Biochemist: The target is a plasmid stabilization system protein from Alphaproteobacteria: MTEERFEVELTQGAEDDLETIHVYLAEHRSAEAAESLLDAFLEKIHTLERYPDRGSIPKELETLGIREFRQVLLDPYRLIYRVIGSKVFILVIADGRRDMQALLERRLLAR

The starting minibinder is: LRLRDLSREERREAVMDMYDERLEAREEREGGEGAEAARARRAQRYSDESVLAYARRHGAPVYPAQ

Computed backbone of the complex, before any changes:
């Protein structure tokens, strides 16, 4: 039986987030930490290709009655995504210790 | 040249190249679609506006709300 797979796509915003985080780690931790981030991120992507429903709904959005977004954790980062059709769109990658409600409202709900 | 010596756009491109190399290596190792297919998928970029259009075509909720 053929296992169904989702195509995982990074939006331009998520690519910018990944770049920002990678540069930060390379400058303030080490080149190795920045490279490890990419490896860990790729493993999360691989999981999303098979099990996109495994992620939780961000509480900041659920309290607003919005359940169309999910997240997986790459501690301390949250990877916020949405499943539409056969695709998974990664929309935000951010340090979860920030004011996530303001960030998610700005990035996902406003124009 | 170091990442810090590049423009914002150049840094983003460099980081995404690193990510794509890992993706291609993983897919080749695991017997997936191969490097060409992975590269073709990555070449398709989605702006936030493109995702909204895709959501509309699939009858999914669109944000921002009113």

All structures and binding outcomes here are computed predictions, not measurements.

Are the binder substitutions R39A and Q44R, at positions with no steady target contact, predicted to make it stick better?

Structural biologist: No, predicted binding stays roughly where it was. A39 in helix 2 makes no contact, while loop residue R44 forms salt bridges with target E7 and E9 but sits near target K87. Attraction and repulsion may offset each other. The starting design remains the incumbent, our best so far.

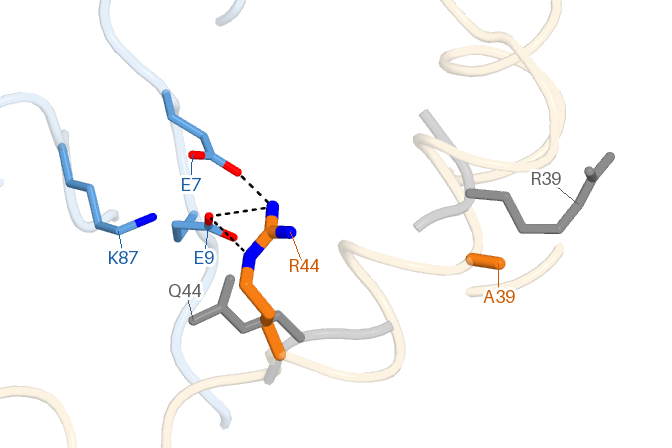
Q44R and R39A are shown with target E7, E9 and K87, with old side chains gray, new ones orange and target residues blue. Here and below, any dashes link polar atoms that lie close in one sampled model; a bond that most other predictions lack is treated as absent in the text.

Biochemist: Binder R41 grazes target E9, while loop residue Y46 rests against target E9, K87 and F89 and shares a backbone hydrogen bond with Q12. Is the variant with R41K and Y46I expected to bind less well?

Structural biologist: No, comparable binding is expected, and the incumbent stays. K41 has no steady partner, but I46 keeps the bond to target Q12 and the packing against F89, which may be what matters most here.

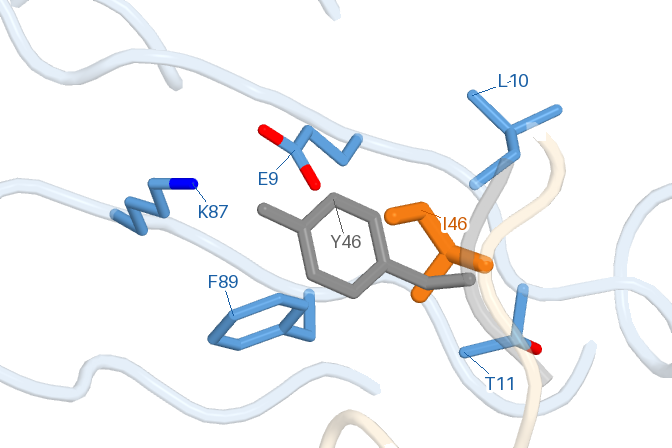
Y46I is shown with target E9, T11, K87 and F89.

Biochemist: Binder Y19 in helix 1 lies against target F41 and L42, and binder R45 pairs with target E15. Should Y19R with R45K be avoided?

Structural biologist: Yes, predicted binding drops, and the variant cannot be placed reliably on the target. Putting a charge against a hydrophobic patch is a plausible cause, though R45K may contribute.

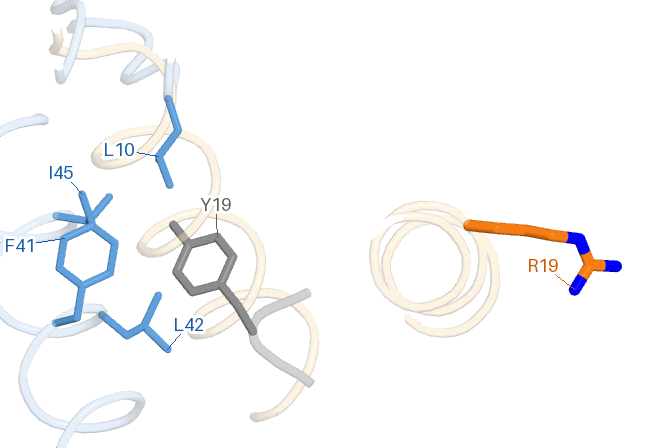
Y19R, laid onto the earlier design's pose, is shown with target L10, F41, L42 and I45.

Biochemist: Binder E27 sits near target E49, G31 has no steady contact, A60 brushes target R82 and I84, and P64 touches target A110 and R111. Does combining E27L, G31T, A60Y and P64Y hurt binding?

Structural biologist: No, it helps greatly in the prediction, and this becomes the incumbent. Loop residue Y60 lies against target I84 and hydrogen-bonds to the backbone of G85. Binder Y64 still touches target A110, which gains a backbone hydrogen bond with binder Y63. L27 and T31 in helix 1 have no steady contacts, but an acid near target E49 is gone. Both the new contacts and reduced repulsion could help.

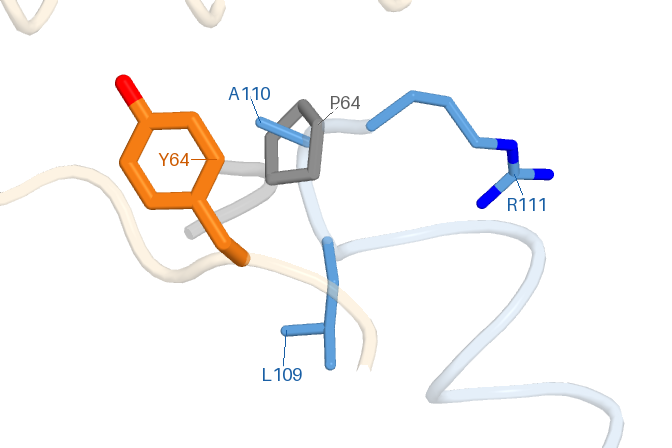
P64Y is shown with target L109, A110 and R111.

Biochemist: Binder Y19, L23 and Y64 now touch target F41, L42 and A110 respectively, and A55 skims target R82 and I84. Do Y19V, L23K, A55I and Y64D improve predicted binding?

Structural biologist: No, predicted binding is far worse, with no dependable arrangement of the complex. Shrinking one hydrophobic contact and putting charges at two others probably costs packing, but no single substitution can be blamed.

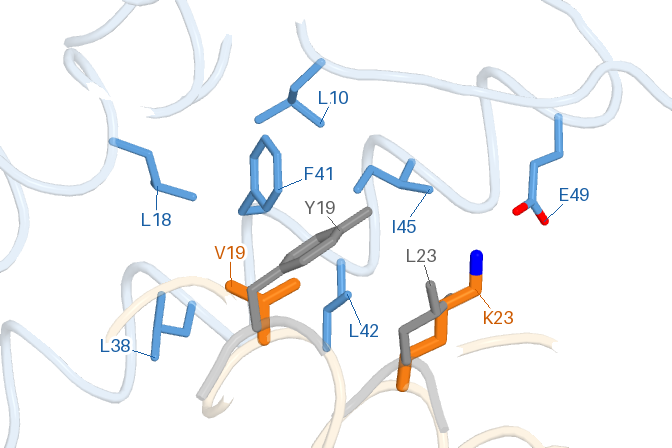
Y19V and L23K are shown with target residues including L18, L38, F41 and L42.

Biochemist: Along helix 1, M18 touches target H22 and L38, L23 touches target L42, and R26 meets target H46 and pairs with E49. Is the variant with M18A, L23G and R26M expected to bind less well than the incumbent?

Structural biologist: Yes, it is predicted to bind much less well. The binder's position is uncertain, but the smaller side chains presumably surrender packing, methionine cannot form a salt bridge, and glycine tends to destabilize helices.

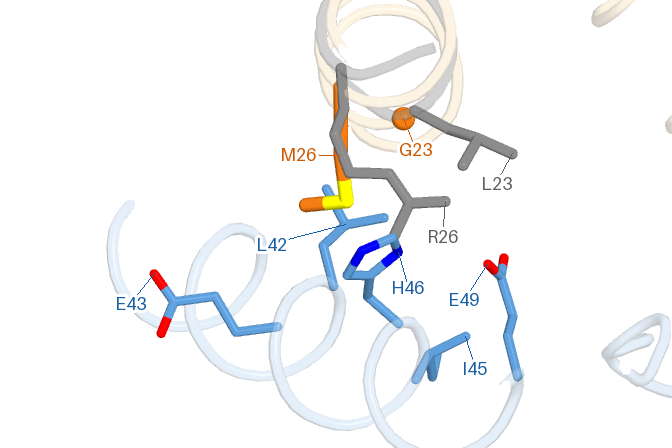
R26M and L23G are shown with target L42, E43, H46 and E49.

Biochemist: Binder Y46 contacts target E9, T11, Q12 and F89, V51 in helix 3 meets target F89 and L91, and Y64 meets target A110. Should the combination Y46Q, V51Y and Y64Q be avoided?

Structural biologist: Yes, modelled binding drops. Y51 reaches further, adding target T11, I84 and a hydrogen bond to R82, and Q64 still touches target A110. However, Q46 loses its hold, including the backbone bond to target Q12, which may outweigh those gains.

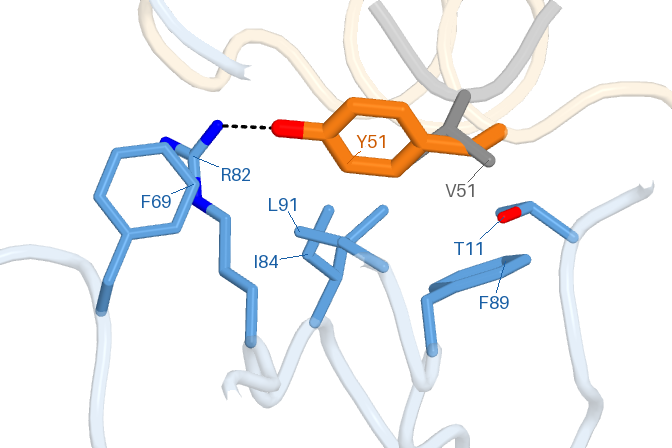
V51Y is shown with target T11, R82, I84, F89 and L91.

Biochemist: Binder R26 engages target H46 and E49, while Y54 in helix 3 lies across target I84, K87 and F89. Does R26K with Y54F hurt binding?

Structural biologist: Yes, it hurts predicted binding badly, although both substitutions are conservative. There is no trustworthy pose to explain why. The arginine's reach, the tyrosine's hydroxyl, or both may matter.

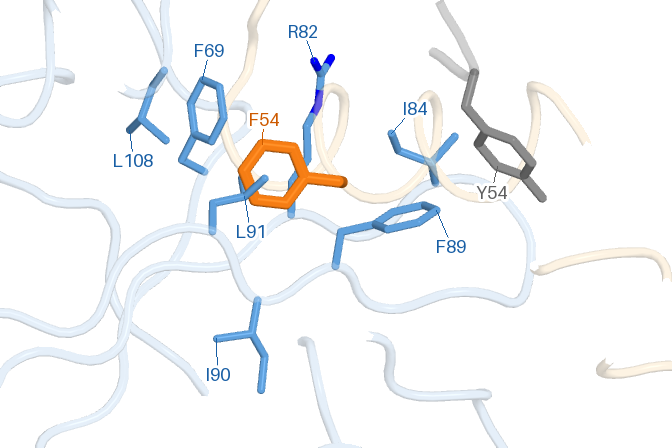
Y54F, laid onto the earlier design's pose, is shown with target residues including R82, I84 and F89.

Biochemist: In the binder's loops, S7 has no steady contact and Q44 only grazes target E9 and K87. Are S7P and Q44R predicted to make it stick better?

Structural biologist: Yes, predicted binding improves, and both are carried forward. The contacts don't explain it: P7 has no steady partner, and R44 merely sits near the like charge of target K87. Proline might stiffen the loop before helix 1.

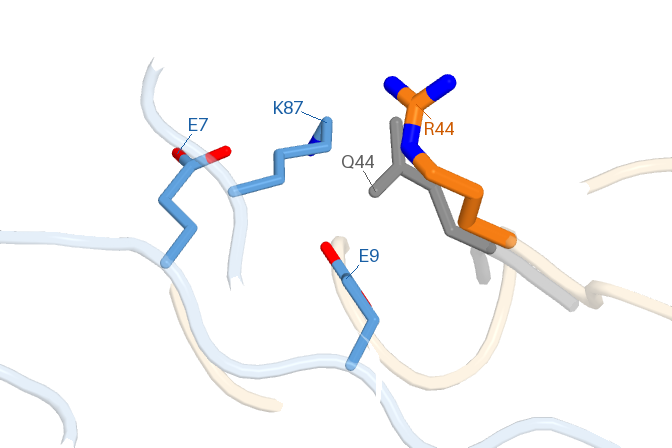
Q44R is shown with target E7, E9 and K87.

Biochemist: Binder R4 forms a salt bridge with target E27, Y46 still contacts target E9, T11, Q12 and F89, and L52 touches target A110. Would the variant with R4H, Y46E and L52M be expected to bind less well?

Structural biologist: Yes, predicted binding is far weaker. H4 hardly reaches target E27, and neither E46 nor M52 holds a contact. Alongside the isoleucine and glutamine variants, this suggests that binder position 46 needs hydrophobic bulk to keep its backbone against target Q12.

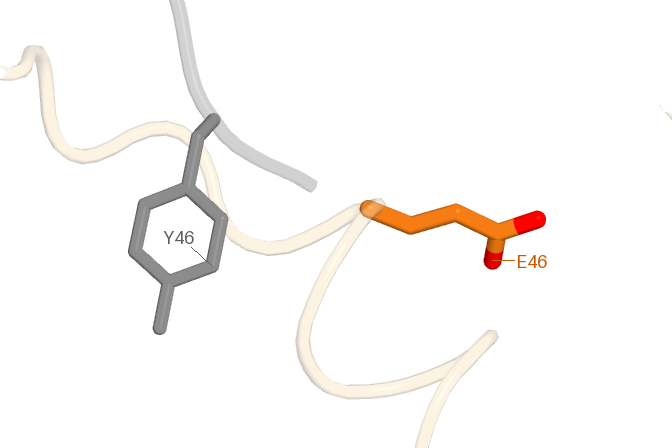
Y46E is shown with the old binder laid onto the new pose.

Biochemist: Binder Y54 covers target I84, K87 and F89, and A55 brushes target R82 and I84. Near the binder's end, Y64 touches target A110 and R111, while A65 touches target L109 and bonds to the backbone of A110. Should Y54H, A55L, Y64F and A65F together be avoided?

Structural biologist: Yes, computed binding drops sharply, and no reliable docking emerges. Histidine may cover the hydrophobic patch less well, or the larger L55 and F65 may crowd the interface.

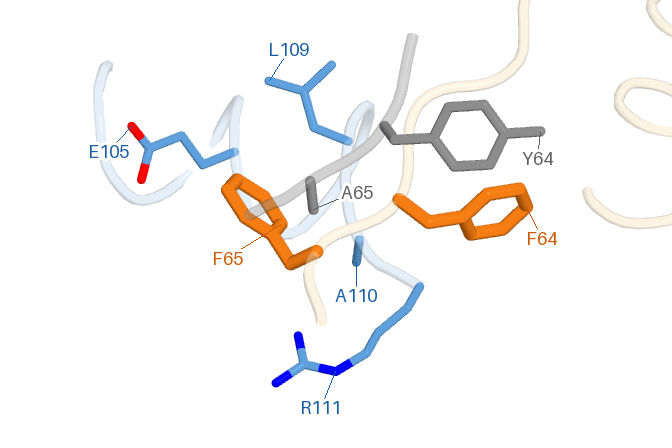
A65F and Y64F are shown with target E105, L109, A110 and R111.

Biochemist: Binder V15 nestles among target L18, E19 and H22, M16 touches target E15, and V51 meets target F89 and L91. Do V15L, M16A and V51Y hurt binding?

Structural biologist: Yes, the predicted loss is large, and the binding geometry is unresolved. Both variants containing V51Y fare worse, hinting that a small side chain suits that position, though each includes other substitutions.

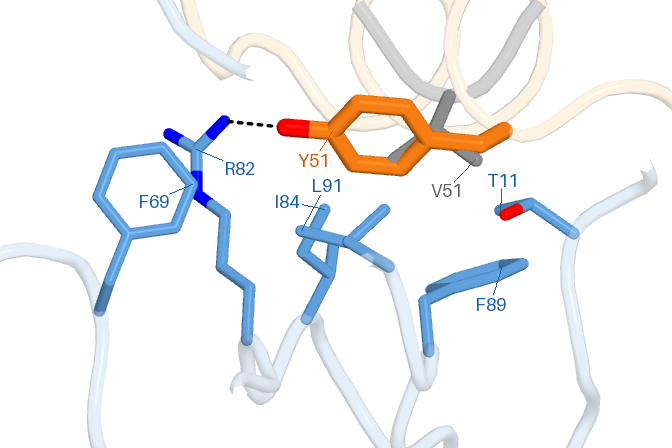
V51Y is shown with target F69, R82, I84, F89 and L91.

Biochemist: Binder Y19 lies against target L10, F41 and L42, and Y54 against target I84, K87 and F89. Do Y19I and Y54I tighten predicted binding?

Structural biologist: No, they make predicted binding much worse. I19 touches target L18, L38 and F41 but loses L10 and L42, and I54 retains only target I84. Hydrophobicity alone seems insufficient, perhaps because isoleucine lacks the ring's reach and flat face.

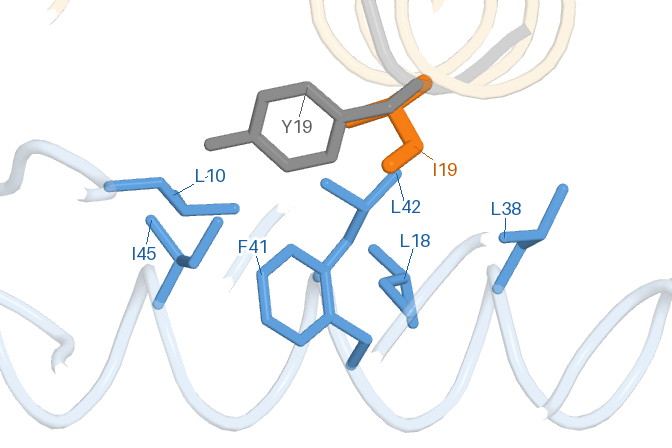
Y19I is shown with target L10, L18, L38, F41 and L42.

Biochemist: Binder A38 and R39 in helix 2 have no steady contacts, and H58 in helix 3 leans on target I84. Is the variant with A38V, R39A and H58N expected to bind less well?

Structural biologist: No, it is expected to bind better, and it becomes the incumbent. V38 and A39 remain without partners and N58 only skims target I84, so the contacts offer no clear reason.

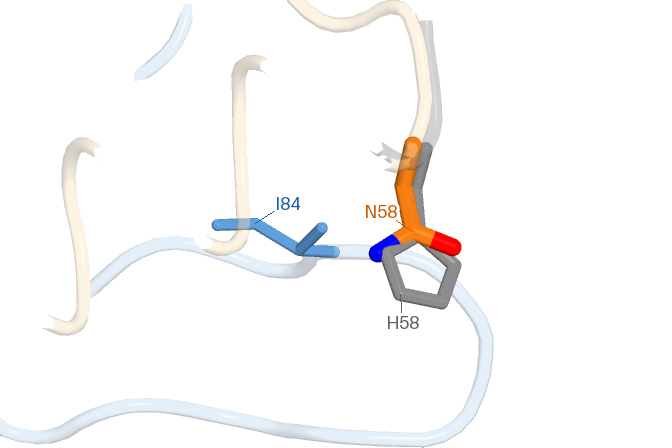
H58N is shown with target I84.

Biochemist: Binder L23 touches target L42, L52 touches target A110, and Y60 rests on target I84 while hydrogen-bonding to G85. Should L23V, L52A and Y60F together be avoided?

Structural biologist: Yes, predicted binding falls steeply. V23 scarcely reaches target L42, and F60 touches target I84 and G85 without the hydrogen bond. Target A110 loses its contacts with binder positions 52, 63 and 64. Trimming these side chains probably loosens several parts of the interface at once.

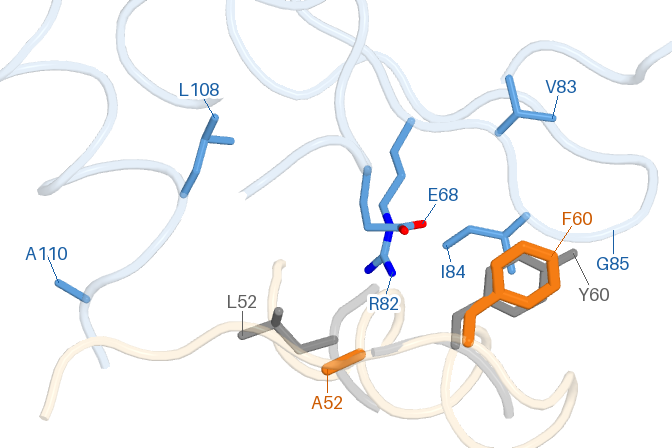
Y60F and L52A are shown with target residues including I84, G85 and A110.

Biochemist: Binder L1 has no steady contact, while R12 in helix 1 lies against target D16 and E19, forming a salt bridge with D16. Does L1Q with R12F hurt binding?

Structural biologist: No, it is predicted to help, and both substitutions are kept. Q1 has no steady partner, F12 lies against target E15 and E19, and binder Y19 gains contact with target L10 and L18. The new ring may cover the glutamates' nonpolar stems and seat the helix better, although its effect isn't separated from that of L1Q.

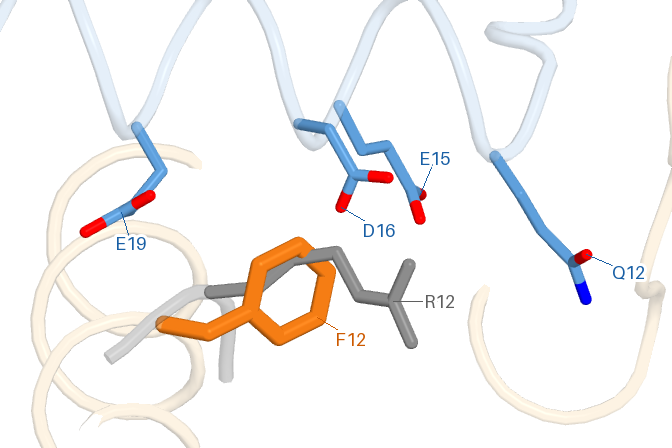
R12F is shown with target Q12, E15, D16 and E19.

Biochemist: Which design is best overall?

Structural biologist: That variant, with a confidently modelled interface and far better predicted binding than the start. It carries L1Q, S7P, R12F, E27L, G31T, A38V, R39A, Q44R, H58N, A60Y and P64Y: QRLRDLPREERFEAVMDMYDERLEARLERETGEGAEAVAARRARRYSDESVLAYARRNGYPVYYAQ

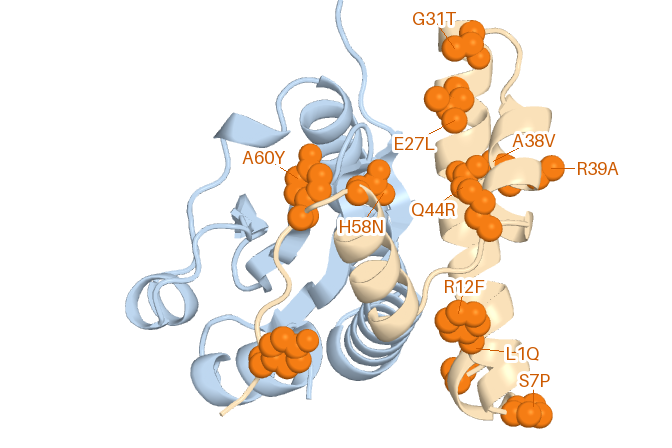
The final complex is shown with the target pale blue, the binder pale orange and side chains that differ from the start as orange spheres.

Biochemist: What does this target want from a binder?

Structural biologist: Substitutions always come in groups here, so individual preferences are inferences. On helix 1, the predictions favor aromatic Y19 and hydrophobic M18 and L23 against the target patch around L38, F41 and L42, with V15 and F12 alongside. Binder R11, R22 and R26 border that patch with salt bridges to target acids.

Elsewhere they favor tyrosine or isoleucine at binder position 46, holding its backbone to target Q12, and compact V51 with tyrosines at 54 and 60 over target I84, G85, F89 and L91. Binder L52 and residues 63 to 65 hold the target's tail around A110.

The predictions disfavor shrinking or charging binder positions 19 and 23, putting glutamine or glutamate at 46, and putting tyrosine at 51. They also argue for keeping R26, Y54 and Y60, since even variants with conservative replacements there fare far worse.